# Substitutions in a minibinder against a carrier domain-containing protein

The target is a carrier domain-containing protein from Bacteria candidate phyla, or possibly one domain of it: MRRAAGTGPAFMTDRDALLEALRAIVARVAGPTRAPAGDMGAETPLTEGGWWLDSVELLEVIVACETEFGITFEPASDLVDDAFRTLGTLAAVIQTKNPELSRA

The starting design is an 88-residue minibinder: NEEEEEESEEAARARVAELFRLFASGEFDIRFLREALEIAGNPRLFRAFERIVAEYEGDDSEEARRARRLRRLLRRLRRRYLARRAAQ

The predicted pose of the binder on its target:
Amino acid sequence: MRRAAGTGPAFMTDRDALLEALRAIVARVAGPTRAPAGDMGAETPLTEGGWWLDSVELLEVIVACETEFGITFEPASDLVDDAFRTLGTLAAVIQTKNPELSRA
Amino acid sequence: NEEEEEESEEAARARVAELFRLFASGEFDIRFLREALEIAGNPRLFRAFERIVAEYEGDDSEEARRARRLRRLLRRLRRRYLARRAAQ
């Protein structure tokens, strides 16, 4: 049962699965030498103080996200202040664009 | 109608020049991401972008290399937009 088996690291929610997929995309774009010194979780910044991605690298992340998650970012509505601050804020935008990724 | 197309092309080239100015700043700027997506999704803007990058043919400068790198990315975005339109 899911309740009984939920104690191991292999047990993940749909949001946890999305965050892991996003982390993998960002890590691939950033490369092995730029992993943040601290925790690489949902609150890790994508730019200053975290992954240190520049604008071109973030564009590469956008391209990968559109492909992998079957979404299209709308420039005026989706690319706003906080959208690309952290893995968590990016995941929230993706879940809004594809609600199937938020189902448990 | 040649006058309309020429004026529209001039506007498109100005829009693309702004993309390159944002790119050259070196700092993260959400406006760069917005402009890149809008240019890739608009055939007139994308044609102007392609023409500007073509002006760097044979140029080995850092600006030319950056322009060609950006072209590869926008071409990928453009192909995605075209594929989505064909499926609709």

The site on the target includes a nonpolar helical surface (V56, L58, L59, I62 and V63) that extends to P75, L79 and F84, with acidic E60 and E66 alongside. The binder meets it mainly with helix 2, the loop before it, and helix 4. All structures and effects on binding described here are computed predictions, and none comes from an experiment.

Each variant is made from, and compared with, the best design so far, called the template. Substitutions are always in the binder, and target residues are identified as such.

Variant 1. F28L is inferior to the starting design by the score. F28, in the loop before helix 2, rests against target S55 and L58. With leucine there, the binder cannot be placed reliably on the target. Leucine is still hydrophobic, so the size or flat shape of the ring may be what matters.

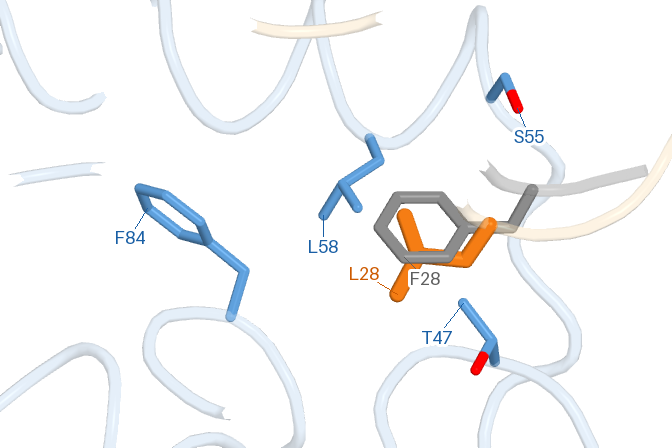
F28L near target T47, S55, L58 and F84, with the old side chain in gray, the new one in orange and target residues in blue. These views use one predicted model apiece and draw its polar contacts as dashes; the text follows the consensus of the predictions, so the two can differ.

Variant 2. F28Q/R34S/E38R is far inferior by the score. In the template, F28 lies against target S55 and L58, while R34 and E38 on helix 2 meet target P75. R34 also touches target L79 and hydrogen-bonds to its backbone. The variant yields no dependable complex. Losing the ring and the long arginine could both hurt, but the effects cannot be separated.

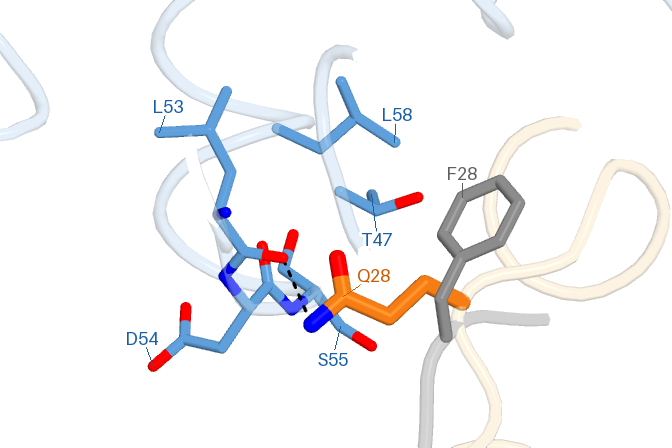
F28Q with target T47, L53, D54, S55 and L58.

Variant 3. G58D is about level with the template by the score and is not kept. Neither glycine nor aspartate makes a lasting target contact from this loop position. Elsewhere, binder F32 picks up a contact with target V56, without any evident benefit.

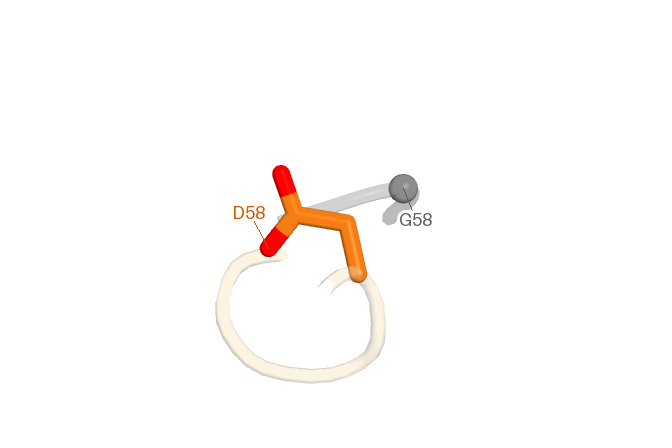
G58D, with no target residue close enough to draw.

Variant 4. By the score, R34W is inferior. Tryptophan lies against target P75 and L79 as arginine does, but the hydrogen bond to the target L79 backbone disappears. This suggests that covering the target loop with a large ring does not replace the polar contact made by arginine's tip.

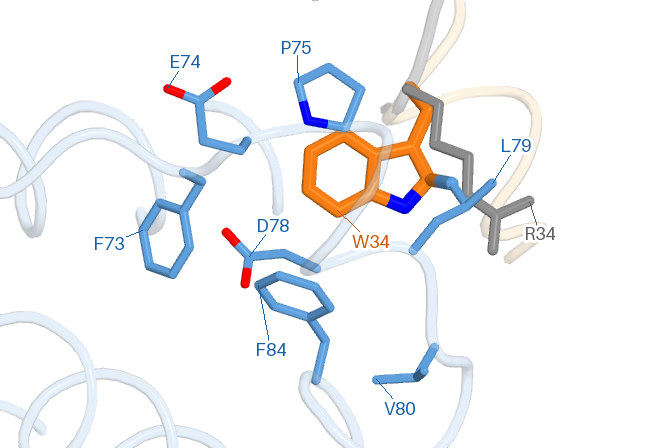
R34W among target residues including F73, P75, L79, V80 and F84.

Variant 5. R34L proves far inferior by the score. Leucine is shorter than arginine, and its side chain cannot donate a hydrogen bond to the backbone of target L79. That is a plausible cause, although the modelled complex is too uncertain to show what leucine does.

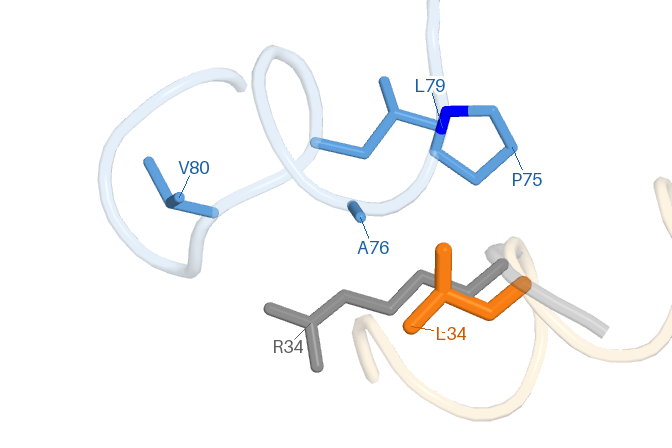
R34L beside target P75, A76, L79 and V80.

Variant 6. F28I/L73Y/R80Y is inferior by the score. Besides removing the F28 ring, it alters helix 4, where L73 sits against target L59 and E60. On that helix, R80 forms a salt bridge with target E66 and hydrogen-bonds to target T67 and the backbone of target E66 and I71. Tyrosine would add bulk at 73 and remove the charge at 80, but no reliable arrangement emerges and no single substitution can be blamed.

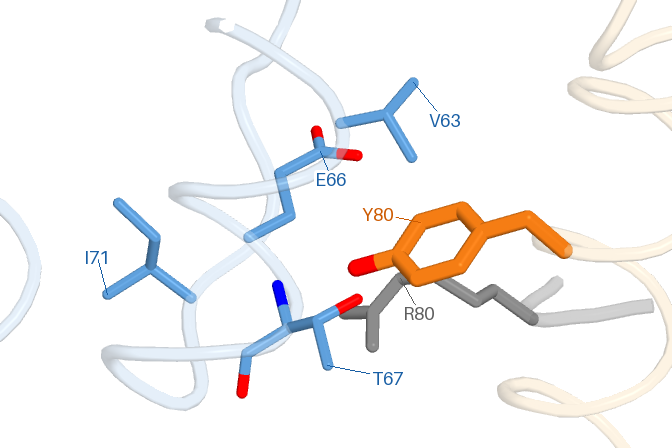
R80Y with target V63, E66, T67 and I71.

Variant 7. R34M gives a design that is inferior by the score. Methionine resembles the flexible stem of arginine and could in principle lie along target P75 and L79, but it lacks the charged, hydrogen-bonding tip. The binder's placement is uncertain, so it remains an inference that the stem alone is insufficient.

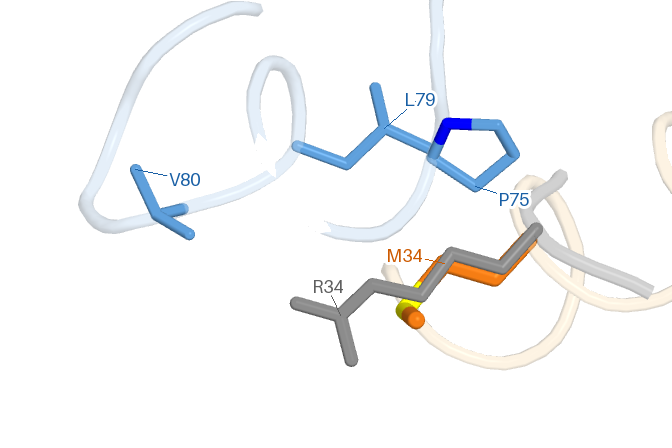
R34M next to target P75, L79 and V80.

Variant 8. L74W is inferior by the score, and by a wide margin. L74 on helix 4 only grazes target L59, so lost contact hardly explains the result, and the variant has no trustworthy docked structure. The bulky indole may crowd the interface or disturb the packing of the binder's own helices.

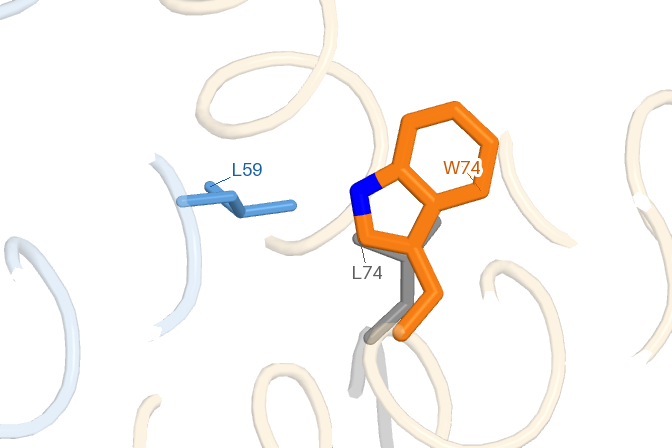
L74W and target L59.

Variant 9. With R34V, the design is inferior by the score. Valine still touches target L79 but loses both the backbone hydrogen bond and the contact with target P75. Binder R80 also loses its hydrogen bonds to the backbone of target E66 and I71. Aromatic, flexible and branched replacements have all fallen short at position 34, which points to a need for arginine's combination of reach and hydrogen bonding.

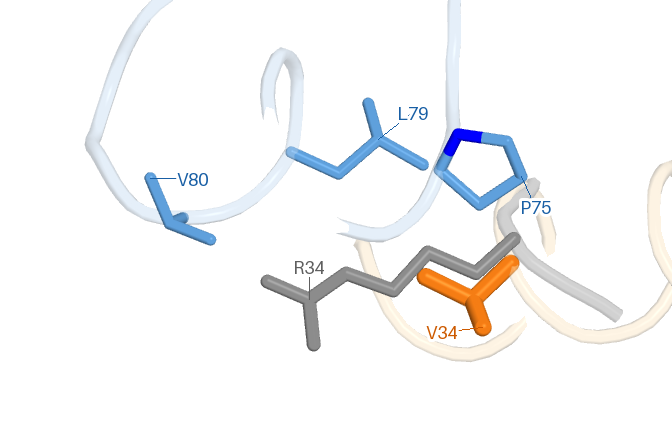
R34V facing target P75, L79 and V80.

Variant 10. R69K is superior by the score and becomes the template. On helix 4, lysine does what arginine did, lying against target V56 and forming a salt bridge with target E60. Binder F32 gains a contact with target V56, but that also happened in variant 3 without benefit. Lysine's smaller charged group may fit better here, though the contacts do not establish why.

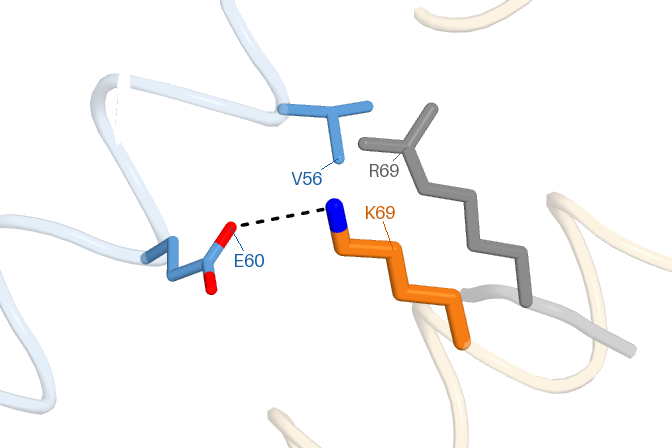
R69K with target V56 and E60.

Variant 11. E63P is superior by the score and is carried forward with K69. Neither residue has a persistent target contact, so the interface offers no direct explanation. Position 63 lies near the start of helix 4, where proline's restricted backbone can be accommodated and might help set the helix in place.

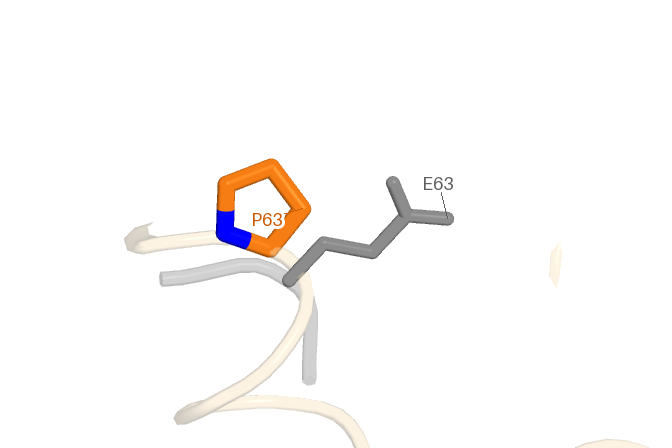
E63P, with no target residue near enough to be shown.

Variant 12. By the score, I30L/R80E/R84Y is far inferior. In the template, I30 on helix 2 nestles against target L79, V80, D81 and F84. On helix 4, R80 pairs with target E66 and R84 touches target T72. The variant cannot be positioned with confidence. Repulsion between the new glutamate and target E66 is a reasonable suspect, but the other substitutions may contribute.

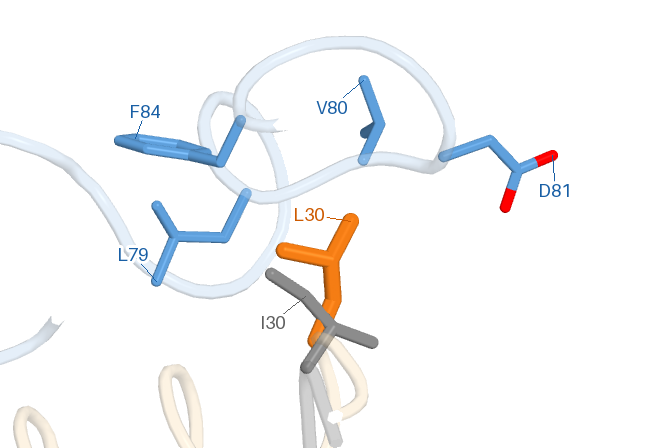
I30L among target L79, V80, D81 and F84.

Variant 13. F32V is inferior by the score. From helix 2, the phenylalanine ring spans target S55, V56 and L59, whereas valine reaches only S55. Binder L33 gains a contact with target S55, which apparently does not make up for the lost hydrophobic packing.

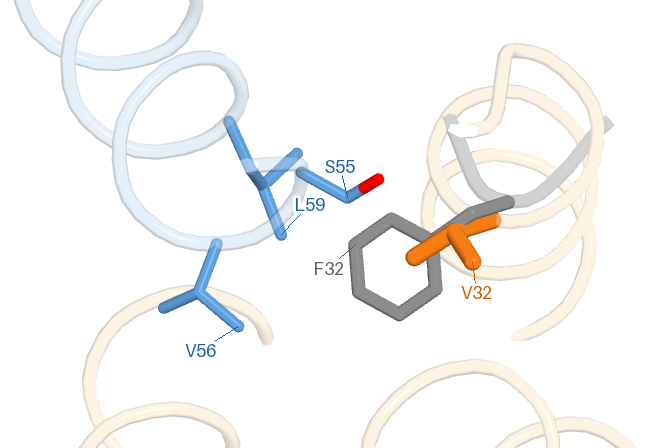
F32V beside target S55, V56 and L59.

Variant 14. The reversion K69R is far inferior by the score. Arginine keeps the contact with target V56 and the salt bridge with target E60, but binder F32 loses target L59 and binder L37 loses target F73. The result agrees with variant 10, now with P63 present, and suggests that the side chain at 69 influences how helix 2 settles on the target.

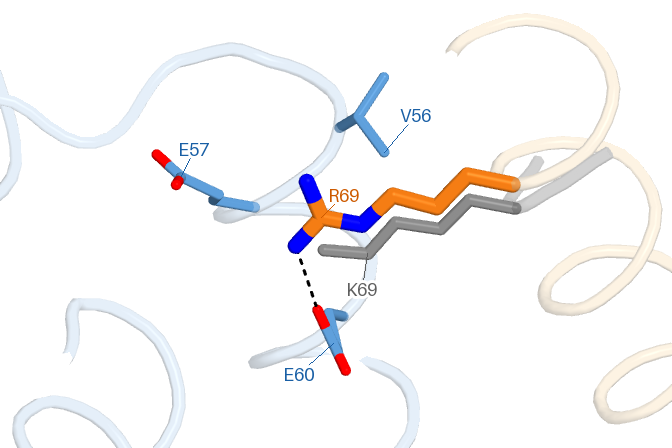
K69R near target V56, E57 and E60.

Variant 15. R80E on its own is far inferior by the score. The salt bridge with target E66 and the hydrogen bonds to the backbone of target E66 and I71 are lost, and glutamate instead touches and hydrogen-bonds to target T67. Binder R84 gains contacts with target G70 and I71, while binder L73 loses target V63. A carboxylate and backbone carbonyls suit a positive hydrogen-bond donor, which probably explains the cost of reversing the charge.

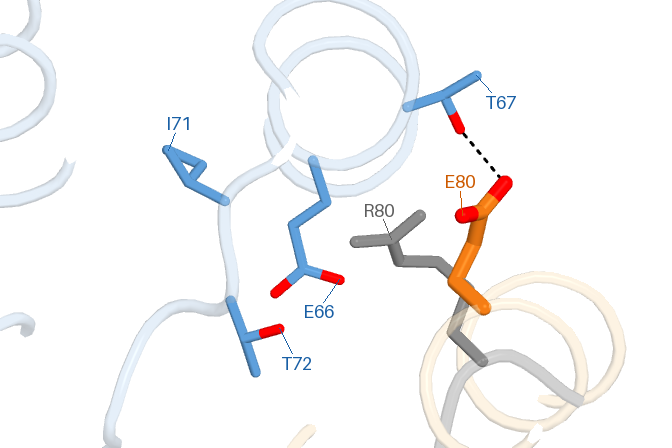
R80E with target E66, T67, I71 and T72.

Variant 16. F23K/E27D/R84M is superior by the score, and all three substitutions enter the template. K23 on helix 1 keeps the contact that phenylalanine made with target V56. In the loop, E27 lay near the like-charged target E48 and made a backbone hydrogen bond to target S55, which D27 merely brushes. M84 has only a marginal contact with target T72, where arginine had rested, and binder F28 gains a contact with target S55. The shorter aspartate may ease repulsion, but this variant cannot apportion the credit.

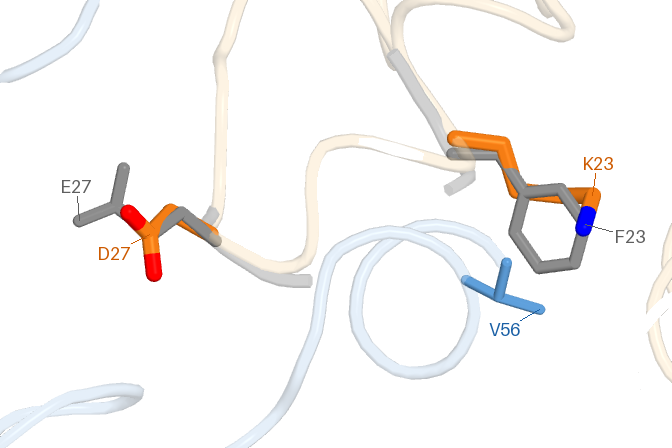
E27D and F23K with target V56.

Variant 17. K23F/R47E/A67V leaves the design essentially unchanged by the score, so the template stays. Position 23 touches target V56 with either side chain. Positions 47 on helix 3 and 67 on helix 4 make no sustained target contact before or after. The substitutions could each be neutral, or their effects could cancel.

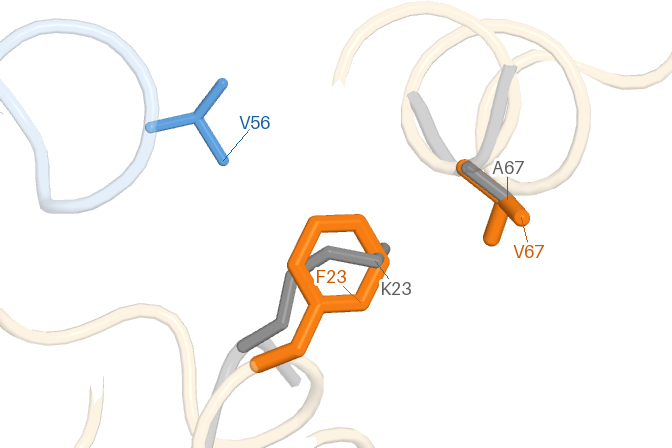
K23F and A67V with target V56.

Variant 18. Taken alone, K23F is inferior by the score. This isolates a preference for lysine in the current template and hints that R47E and A67V together offset the loss in variant 17. Both side chains meet target V56, so the contacts do not explain the difference. A positive charge may be better suited to this acidic part of the target.

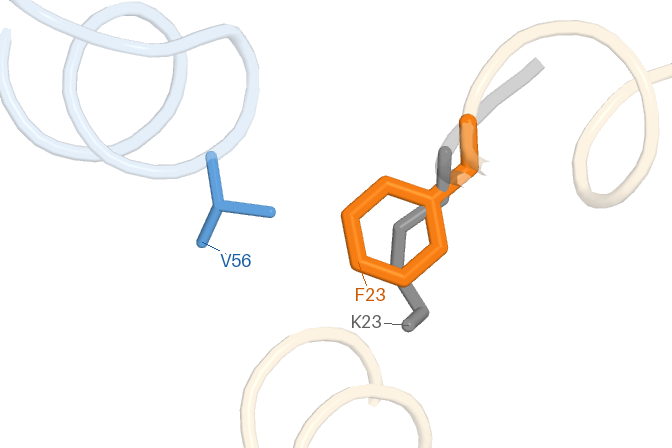
K23F beside target V56.

Variant 19. F28H/A36I/L37F is far inferior by the score. Histidine gives up the contacts of F28 with target T47, S55 and L58. On helix 2, I36 still meets target L59, while F37 keeps target F73 and L79 but trades target I62 for P75. Binder R34 and E38 lose target P75, and R80 loses its hydrogen bond to the target E66 backbone. New contacts from binder R76 to target T67 and from M84 to target T72 do not compensate. The larger side chains may displace helix 2, though their effect cannot be separated from that of F28H.

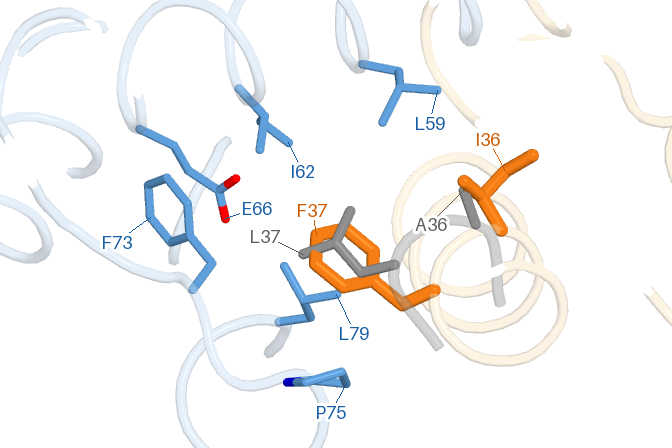
L37F and A36I among target L59, I62, E66, F73, P75 and L79.

The best design overall is variant 16, which carries F23K/E27D/E63P/R69K/R84M and is far superior to the starting design by the score. Its interface is predicted with confidence, and its sequence is: NEEEEEESEEAARARVAELFRLKASGDFDIRFLREALEIAGNPRLFRAFERIVAEYEGDDSEPARRARKLRRLLRRLRRRYLAMRAAQ

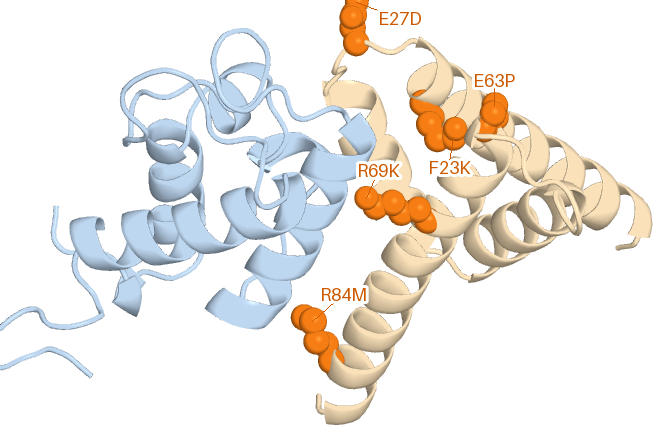
The whole final complex, with the target in pale blue, the binder in pale orange and the side chains that differ from the start as orange spheres.

Against this target, the predictions favor a hydrophobic center bordered by positive side chains. Phenylalanine is preferred at binder position 28, against target T47, S55 and L58, and at 32, across target S55, V56 and L59. Binder I30, L33, A36, L37, L73 and L77 complete the nonpolar face, although none was tested by a single substitution.

At the border, the identity of the basic residue appears to matter. Arginine is favored at 34, where it reaches the backbone of target L79, and at 80, where it pairs with target E66 and bonds to nearby backbone. Lysine is favored at 69, beside target V56 and E60, and at 23, also against target V56. Away from the interface, the predictions prefer proline to glutamate at binder position 63.

The changes to avoid, on these predictions, are smaller aliphatic residues in place of the rings at 28 and 32, hydrophobic replacements for R34, tryptophan at 74, and a negative charge at 80 facing target E66.